The target is a bacterial N-acetyltransferase of the GCN5 family, whose members transfer acetyl groups from acetyl-CoA to their substrates. The binder is a 121-residue nanobody, and both chains are numbered sequentially, without an antibody numbering scheme. All structures and binding effects described here come from computation, and none has been measured.

Target sequence: MLPLLYKYYSSGIWLTDDERDLVGVAYFAPERMTEGTWNLYLIAIHPKYQKRGRGTALLAQIEKMLVERGERILLVETSGLESFKYVRDFYHKCGFEEEARIRDFYQVGEDKIVFRKVLVT

Starting nanobody sequence: EVQLVESGGGTVQPGGSLRLSCEVSGTTFKILLYGWDRQAPGKQRELVATILGGSRISYADSVKGRFAISRDKDKNTVYLEMNNLKPEDTAVYYCDVVTEGSGYVLGDLSWGQGTQVTVSS

Computed backbone of the complex, before any changes:
Amino acid sequence: MLPLLYKYYSSGIWLTDDERDLVGVAYFAPERMTEGTWNLYLIAIHPKYQKRGRGTALLAQIEKMLVERGERILLVETSGLESFKYVRDFYHKCGFEEEARIRDFYQVGEDKIVFRKVLVT
Amino acid sequence: EVQLVESGGGTVQPGGSLRLSCEVSGTTFKILLYGWDRQAPGKQRELVATILGGSRISYADSVKGRFAISRDKDKNTVYLEMNNLKPEDTAVYYCDVVTEGSGYVLGDLSWGQGTQVTVSS
């Protein structure tokens, strides 16, 4: 596991993957008016480091942190466009399941797809 | 290729102010995150301030109340106003962006060459 640094900002958490450079970043926060439901708002890797398992590792660390805190559910949303199929495939491979679709959410013809993963306590 | 050009660094006395600027070019992808991170001598990179999704602003506890992040939509420019500067703010400051990417993760993280900020008496 690469060294990771994080800071608690407002109600959410910024997690960074740092190996001399800023390799990756993620932001996740608790969902309002819930008990133990969190949203992953952003996960990103520098292109130089992509396709080397860094995104999967960063997401795994997020899940580990949330499990250790006793949290129950992690949600993430993305686009239903064909050009975003690789993102949906990434979340499927990481053990998320498609939970909901909100039609035309981003714009006409672009649905929001909500993925859900139950965290193991 | 995304280009980020930081400017506005320099040397100031404790209590002083600086305004950093970053011009972002070389991309047609949507920018999901504007941010600043810093690296002090012998330390890891630390996220300082972010604007996520155009409206969600976050600050590290160490700078909250003293630093202000903002952007100019018309110029693709992000700013960091730094007030009441302290010796511990001495670092190289990097401009960060996350764009919608074509890789296996949600977004592509990029950062610039950095600008030096030195706070000394």
């Amino acid at each position: 596991m690469l060294p990771l640094l994080y800071k608690y900002y407002s109600s959410g958490i910024w997690l960074t993957d740092d190996e001399r450079d800023l390799v990756g970043v993620a932001y996740f926060a608790p969902e309002r008016m819930t008990e133990g439901t969190w949203n992953l708002y952003l996960i990103a890797i520098h292109p130089k480091y992509q396709k080397r398992g860094r995104g999967t590792a960063l997401l795994a660390q997020i899940e580990k942190m949330l499990v250790e805190r006793g949290e129950r559910i992690l949600l993430v949303e993305t686009s239903g466009l064909e050009s975003f199929k690789y993102v949906r495939d990434f979340y499927h491979k990481c053990g998320f399941e498609e939970e909901a679709r909100i039609r035309d959410f981003y714009q006409v013809g672009e649905d929001k797809i909500v993925f859900r993963k139950v965290l193991v306590t | 290729e995304v280009q980020l050009v930081e400017s506005g660094g320099g040397t100031v006395q404790p209590g002083g102010s600086l305004r950093l600027s970053c011009e972002v070019s070389g991309t047609t992808f949507k920018i999901l995150l504007y941010g600043w991170d810093r690296q002090a001598p012998g330390k890891q990179r630390e996220l300082v301030a972010t604007i996520l999704g155009g409206s969600r602003i976050s600050y590290a506890d160490s700078v909250k109340g003293r630093f202000a992040i903002s952007r100019d939509k018309d110029k693709n420019t992000v700013y960091l106003e730094m007030n009441n500067l302290k010796p511990e703010d001495t670092a190289v400051y990097y401009c960060d962006v996350v764009t919608e990417g074509s890789g296996y993760v949600l977004g592509d993280l990029s950062w610039g060459q950095g600008t030096q900020v030195t706070v000394s008496s």

The site spans several target strands and the loops and helices beside them. In the starting model, nanobody CDR1 and CDR2 cover target W14, Y27 and L42, while the framework meets target K7, Y9 and L22. CDR3 forms backbone hydrogen bonds with target I43 and I45 and reaches F84 and Y86. Every mutation is in the nanobody, and each step is compared with the parent sequence, the best design up to that point.

Step 1 introduces S102K/Y104P/V105Y in CDR3, and predicted affinity increases. Position 102 only grazes target Y86 as either serine or lysine. P104 gives up the tyrosine's contact with target K51, and Y105 lightly touches target I43 where valine rested against I45 and F90. Nanobody L106 gains backbone hydrogen bonding with target I43. Proline may steady a loop conformation that suits this pairing, but the three effects cannot be separated. The variant becomes the parent sequence.

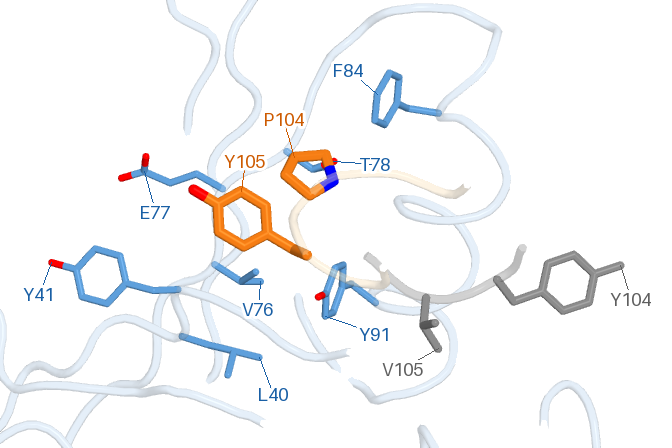
V105Y and Y104P near target Y41, E77, T78 and F84, with the old binder laid onto the new pose, old side chains in gray, new ones in orange and target residues in blue. Each close-up shows one of several predicted models, with close polar atoms joined by dashes; some don't hold up in repeat predictions, and the text doesn't count them.

Step 2, F29S/G54E/G101S/L106Q, increases predicted affinity. Positions 29 in CDR1 and 54 in CDR2 make no steady contact before or after, and S101 merely brushes target F84 and Y86. The leucine at 106 lay against target I43, whereas glutamine hydrogen-bonds to target T78, Y91 and the backbone of E77. Nanobody P104 also settles against target T78, S79 and Y106. An amide that can both donate and accept hydrogen bonds plausibly suits these polar partners, although its contribution is not isolated. All four mutations are carried forward.

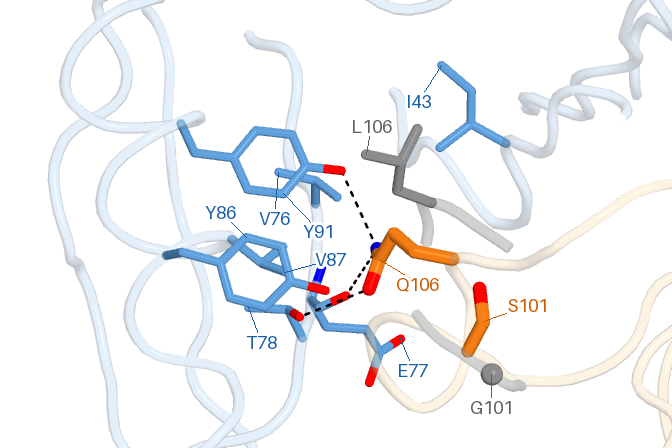
L106Q and G101S with target I43, E77, T78, Y86 and Y91.

In step 3, P104D decreases predicted affinity. The aspartate forms a salt bridge with target K51, replacing the proline's contacts with target T78, S79 and Y106. Neighboring nanobody Y105 moves to target F90, losing its contacts with Y41 and E77 and its backbone pairing with I43. An exposed salt bridge apparently does not repay this rearrangement of the loop, and proline is retained.

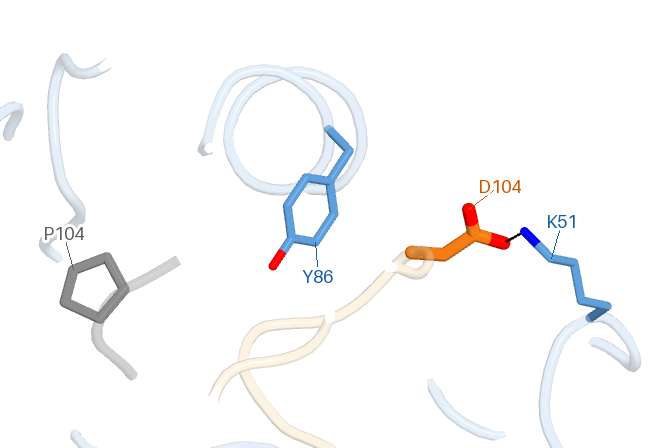
P104D with target K51 and Y86, the old binder laid onto the new pose.

Step 4 makes the CDR1 mutation L33I, and predicted affinity decreases sharply. Both isomers touch target W14 and L42, but the nanobody sits differently with isoleucine. Its L32 and L52 lose target L42, and its Y105 loses the backbone pairing with I43. Branching next to the backbone may fit this hydrophobic patch poorly, even though size and polarity are unchanged. Leucine stays.

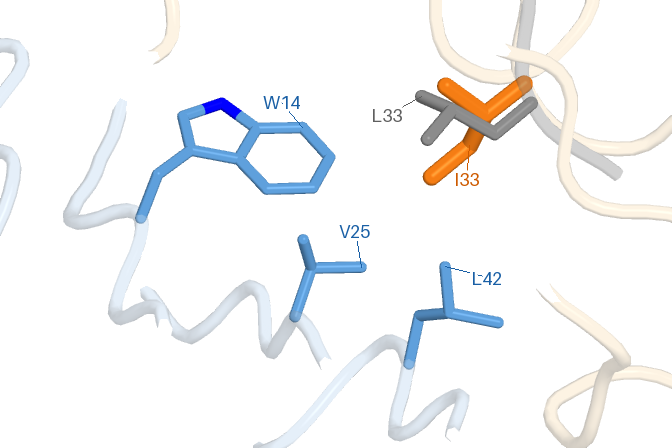
L33I with target W14, V25 and L42.

With L32F/L33V/V98A/G107Q in step 5, predicted affinity decreases by a large margin. In CDR1, F32 adds target Y41 to its L42 contact, and V33 still meets W14 and L42. In CDR3, A98 scarcely reaches target L42 and A44, which valine covered, and Q107 lacks the glycine's backbone pairing with I43. The binder changes position, and its P104 leaves target T78 and S79. Valine at 33 shares isoleucine's branching and may share its problem, but any of the four mutations could contribute. None is kept.

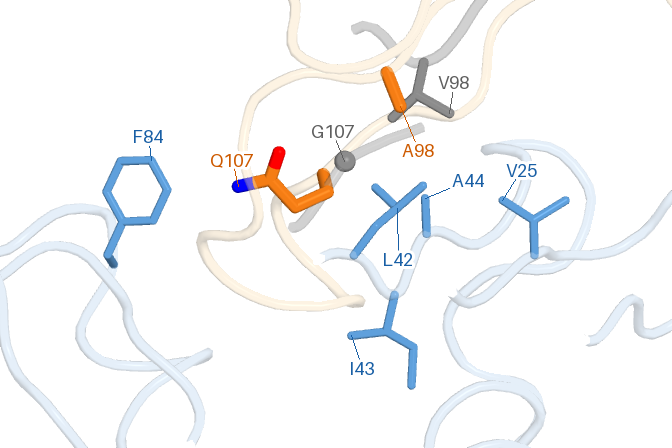
G107Q and V98A with target V25, L42, I43 and A44.

Step 6, T50S in CDR2, leaves predicted affinity essentially unchanged. Removing the methyl group thins the contact with target W14, while nanobody S58 gains a contact with the same ring. The two changes may offset each other, and the parent sequence keeps threonine.

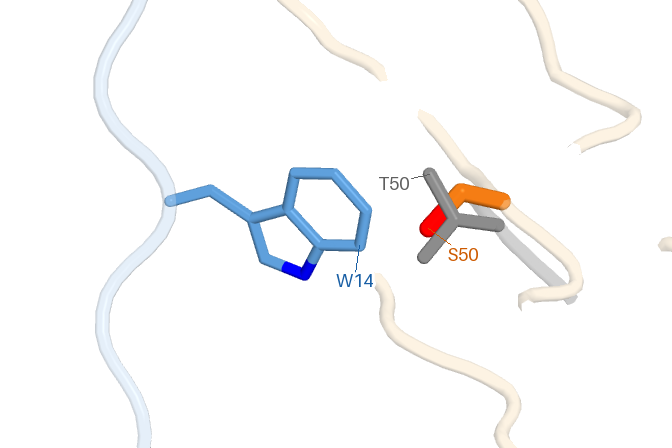
T50S beside target W14.

Step 7 makes the CDR3 mutation Y105H, and predicted affinity increases. Histidine preserves the tyrosine's contacts with target Y41 and E77 and its backbone pairing with I43. It adds hydrogen bonds to target E77, Y106 and the backbone of Y41. The smaller ring, with its two nitrogens, appears better matched to these polar groups. Nanobody P104 loses target T78 and S79, while K102 gains target Y86 and the framework gains contacts with L5 and Y9. This variant is the new parent sequence.

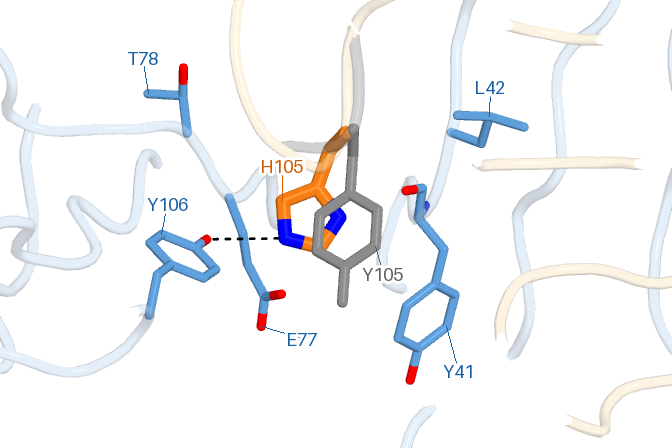
Y105H with target Y41, E77, T78 and Y106.

Step 8 combines G103V/H105V/G107Q/L109Y in CDR3, giving a large decrease in predicted affinity. V103 grazes target Q50 and K51, away from the glycine's place near S79 and F84. V105 lies against target Y86 and F90 with none of the histidine's hydrogen bonds. Q107 pairs with the backbone of target I43 and I45, and Y109 keeps most of the leucine's contacts, including L22 and V25. The binding geometry changes, and the loss of the polar network at 105 is a likely but unisolated cause. The parent sequence stands.

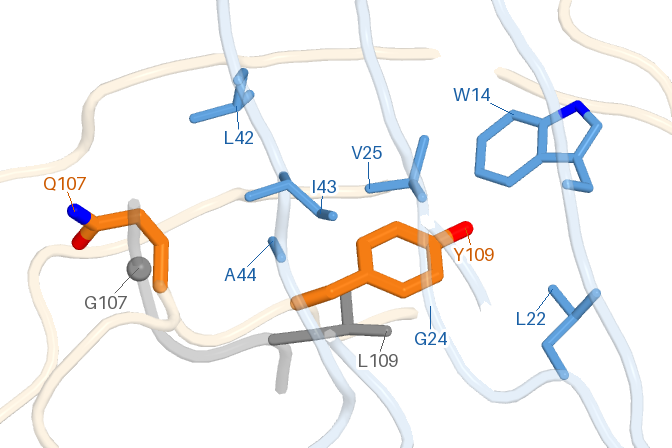
L109Y and G107Q with target L22, G24, V25, I43 and A44.

Step 9 introduces L33F/T50I/L52K, and predicted affinity decreases. F33 touches target V25 as well as W14 and L42, and I50 maintains the contact with W14. K52, however, makes no steady contact where leucine covered target Y27 and L42. Nanobody L32 also loses target L42, and L47 loses its hydrogen bond to target Y9. A charge may be unwelcome on this hydrophobic patch, or the larger side chains may crowd it. The mutations are discarded.

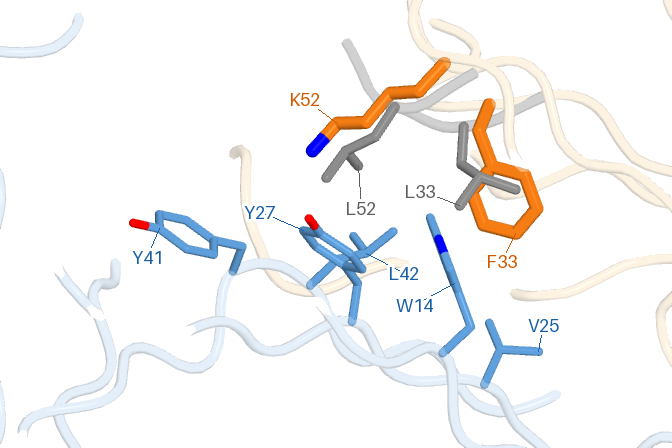
L33F and L52K with target W14, V25, Y27 and L42.

In step 10, I57N/V98F/H105N/Q106F decreases predicted affinity steeply. The variant cannot be placed on the target reliably, so its contacts are unknown. In the parent sequence, I57 only skims target S11, V98 rests on target L42 and A44, and H105 and Q106 hydrogen-bond around target E77. Phenylalanine could be too bulky at 98 and cannot reproduce the amide's bonds at 106, though neither explanation is tested alone. The variant is dropped.

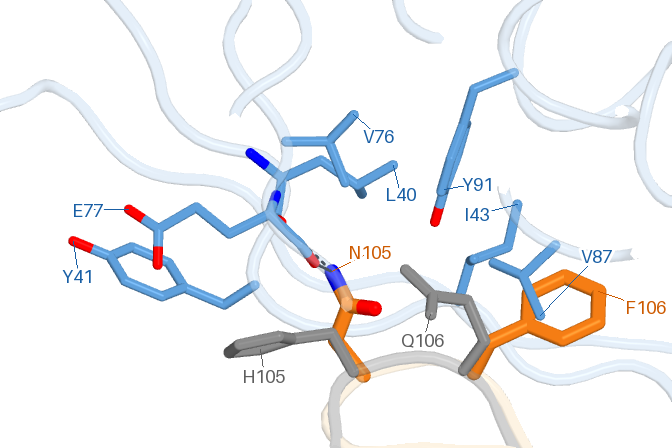
H105N and Q106F with target Y41, I43, E77 and Y91.

For step 11, S101M/K102V/Q106V/D108M in CDR3, predicted affinity decreases. Position 101 remains marginal, and V102 adds target F84 to the lysine's contacts with Y86 and V87. V106 loses the hydrogen bonds to target E77, T78 and Y91. M108 stays against target P47 but lacks the aspartate's hydrogen bond to Q50. The added hydrophobic contact probably fails to make up for these polar losses, and the parent sequence is retained.

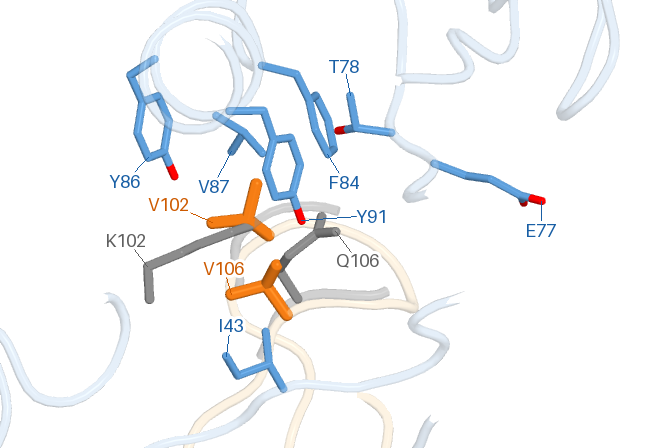
Q106V and K102V with target E77, T78, F84, Y86, V87 and Y91.

Step 12 reverses a CDR2 charge with R56E, and predicted affinity stays about the same. Glutamate hydrogen-bonds to target Y27 as arginine does, although it no longer lies against the ring. The sign of the charge seems to matter little here, and arginine remains.

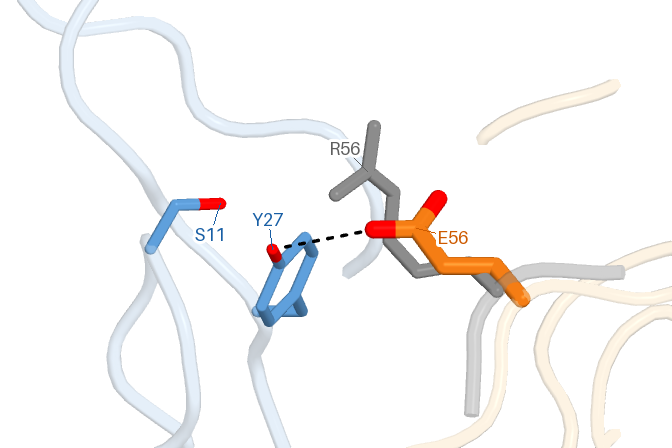
R56E with target S11 and Y27.

Step 13, L32F/R56I/K102G/H105F, decreases predicted affinity. F32 loses the leucine's contact with target L42, and I56 touches target Y27 without a hydrogen bond. G102 gives up most of the contact with target Y86 and V87. F105 only brushes target I43 and makes none of the histidine's bonds. This fits the view that position 105 benefits from a polar ring, but the other losses may also count. Nothing is carried forward.

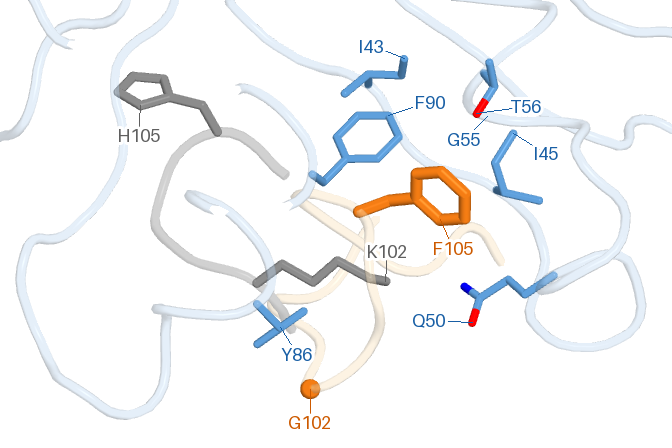
H105F and K102G with target I43, Y86 and F90, the old binder laid onto the new pose.

Step 14 removes a CDR3 side chain with L109G, and predicted affinity decreases strongly. Leucine fills a largely hydrophobic surface formed by target L22, G24, V25, A44 and H46, and pairs with the backbone of I45. Glycine keeps only faint contacts and loses that pairing. The nanobody is displaced, and its framework separates from target L5 and Y9. L109 thus appears to anchor the wider interface, and it is kept.

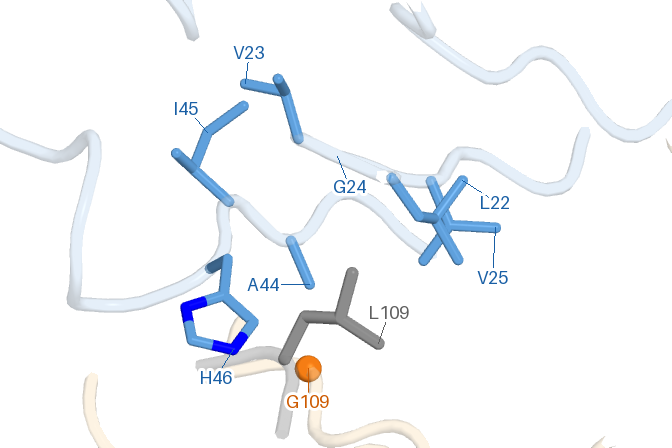
L109G with target L22, G24, V25, A44, I45 and H46.

A large decrease in predicted affinity follows Y59R/P104F/L109Q in step 15. No dependable complex emerges, so the new contacts cannot be described. In the parent sequence, Y59 lies at the edge of target Y9 and S10, and P104 touches target Y106. Replacing the loop's proline and making the hydrophobic anchor at 109 polar are both plausible causes, given steps 3 and 14. The parent sequence is unchanged.

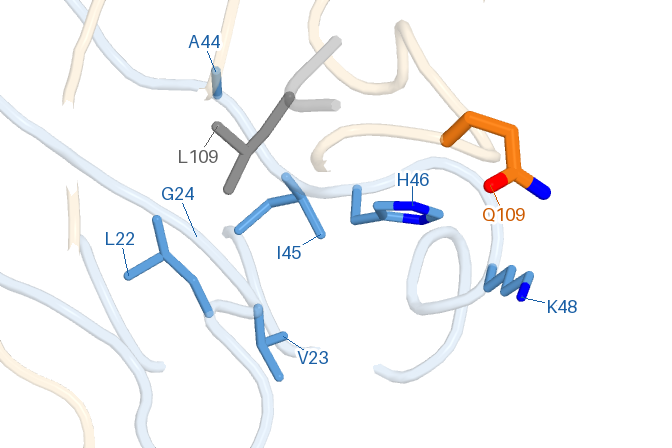
L109Q with target L22, G24, A44, I45 and H46, the variant laid onto the earlier design's pose.

Step 16 makes the CDR2 mutation Y59L, with no appreciable change in predicted affinity. The tyrosine's faint contacts with target Y9 and S10 disappear, and nanobody L52 gains a contact with target W14. Position 59 appears peripheral, and the mutation is not adopted.

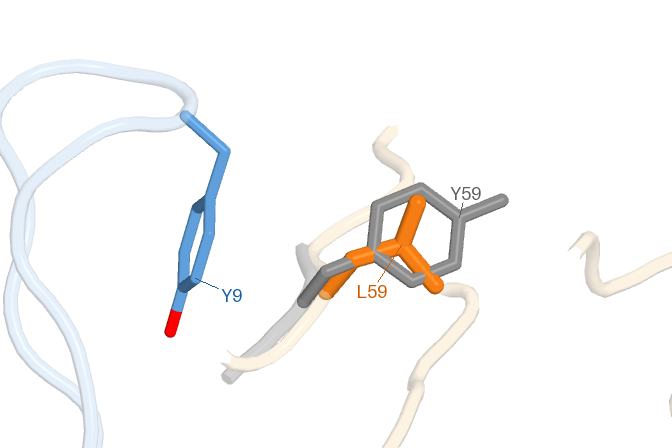
Y59L beside target Y9.

In step 17, G103F causes a large decrease in predicted affinity. Glycine hardly touches target S79 and F84, whereas phenylalanine lies against target K51. Nanobody K102 loses target Y86 and V87, and P104 loses target Y106. Glycine probably permits a tight turn that a bulky residue disrupts, so it can matter while making almost no contact itself. It is retained.

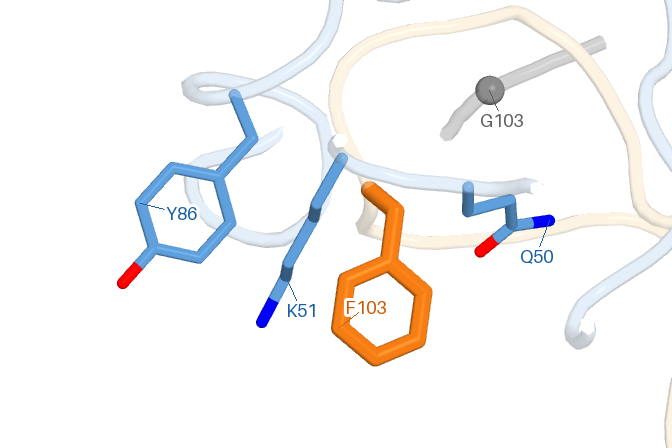
G103F with target Q50, K51 and Y86, the old binder laid onto the new pose.

The best design is the one from step 7, carrying F29S/G54E/G101S/S102K/Y104P/V105H/L106Q relative to the start. Its predicted affinity is far higher than that of the starting nanobody, and its interface is modelled with confidence.

Final nanobody sequence: EVQLVESGGGTVQPGGSLRLSCEVSGTTSKILLYGWDRQAPGKQRELVATILGESRISYADSVKGRFAISRDKDKNTVYLEMNNLKPEDTAVYYCDVVTESKGPHQGDLSWGQGTQVTVSS

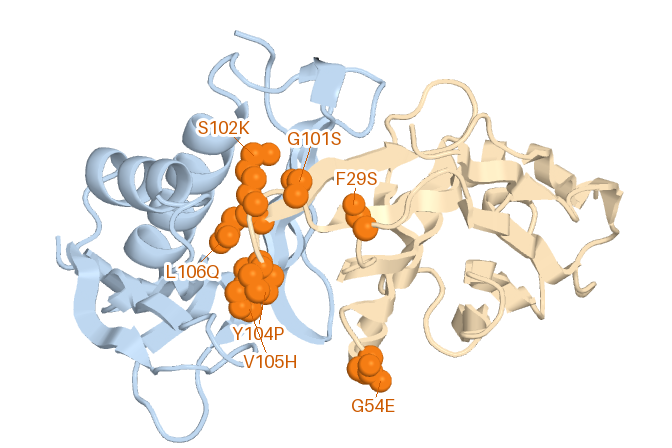
The whole final complex, with the target in pale blue, the binder in pale orange and the side chains that differ from the start as orange spheres.

For this target, the predictions favor a CDR3 that pairs with the backbone of target I43 and I45 and carries both polar and hydrophobic anchors. Binder position 105 does best with histidine, which hydrogen-bonds to target Y41, E77 and Y106. Glutamine at 106 appears to suit target E77, T78 and Y91, although it is never varied alone. Position 109 favors leucine against target L22, V25 and A44, and glycine at 103 and proline at 104 seem to hold the loop in shape. The hydrophobic patch around target W14 and L42 favors leucine at binder position 33, with less direct support for L32, L52 and V98. Positions 50, 56 and 59 tolerate the single mutations tried. The changes to avoid are branching next to the backbone at 33, bulk at 103, loss of the side chain at 109 and, probably, nonpolar replacements at 105 and 106. A new contact with target K51 is not favored when it draws CDR3 away from its other partners.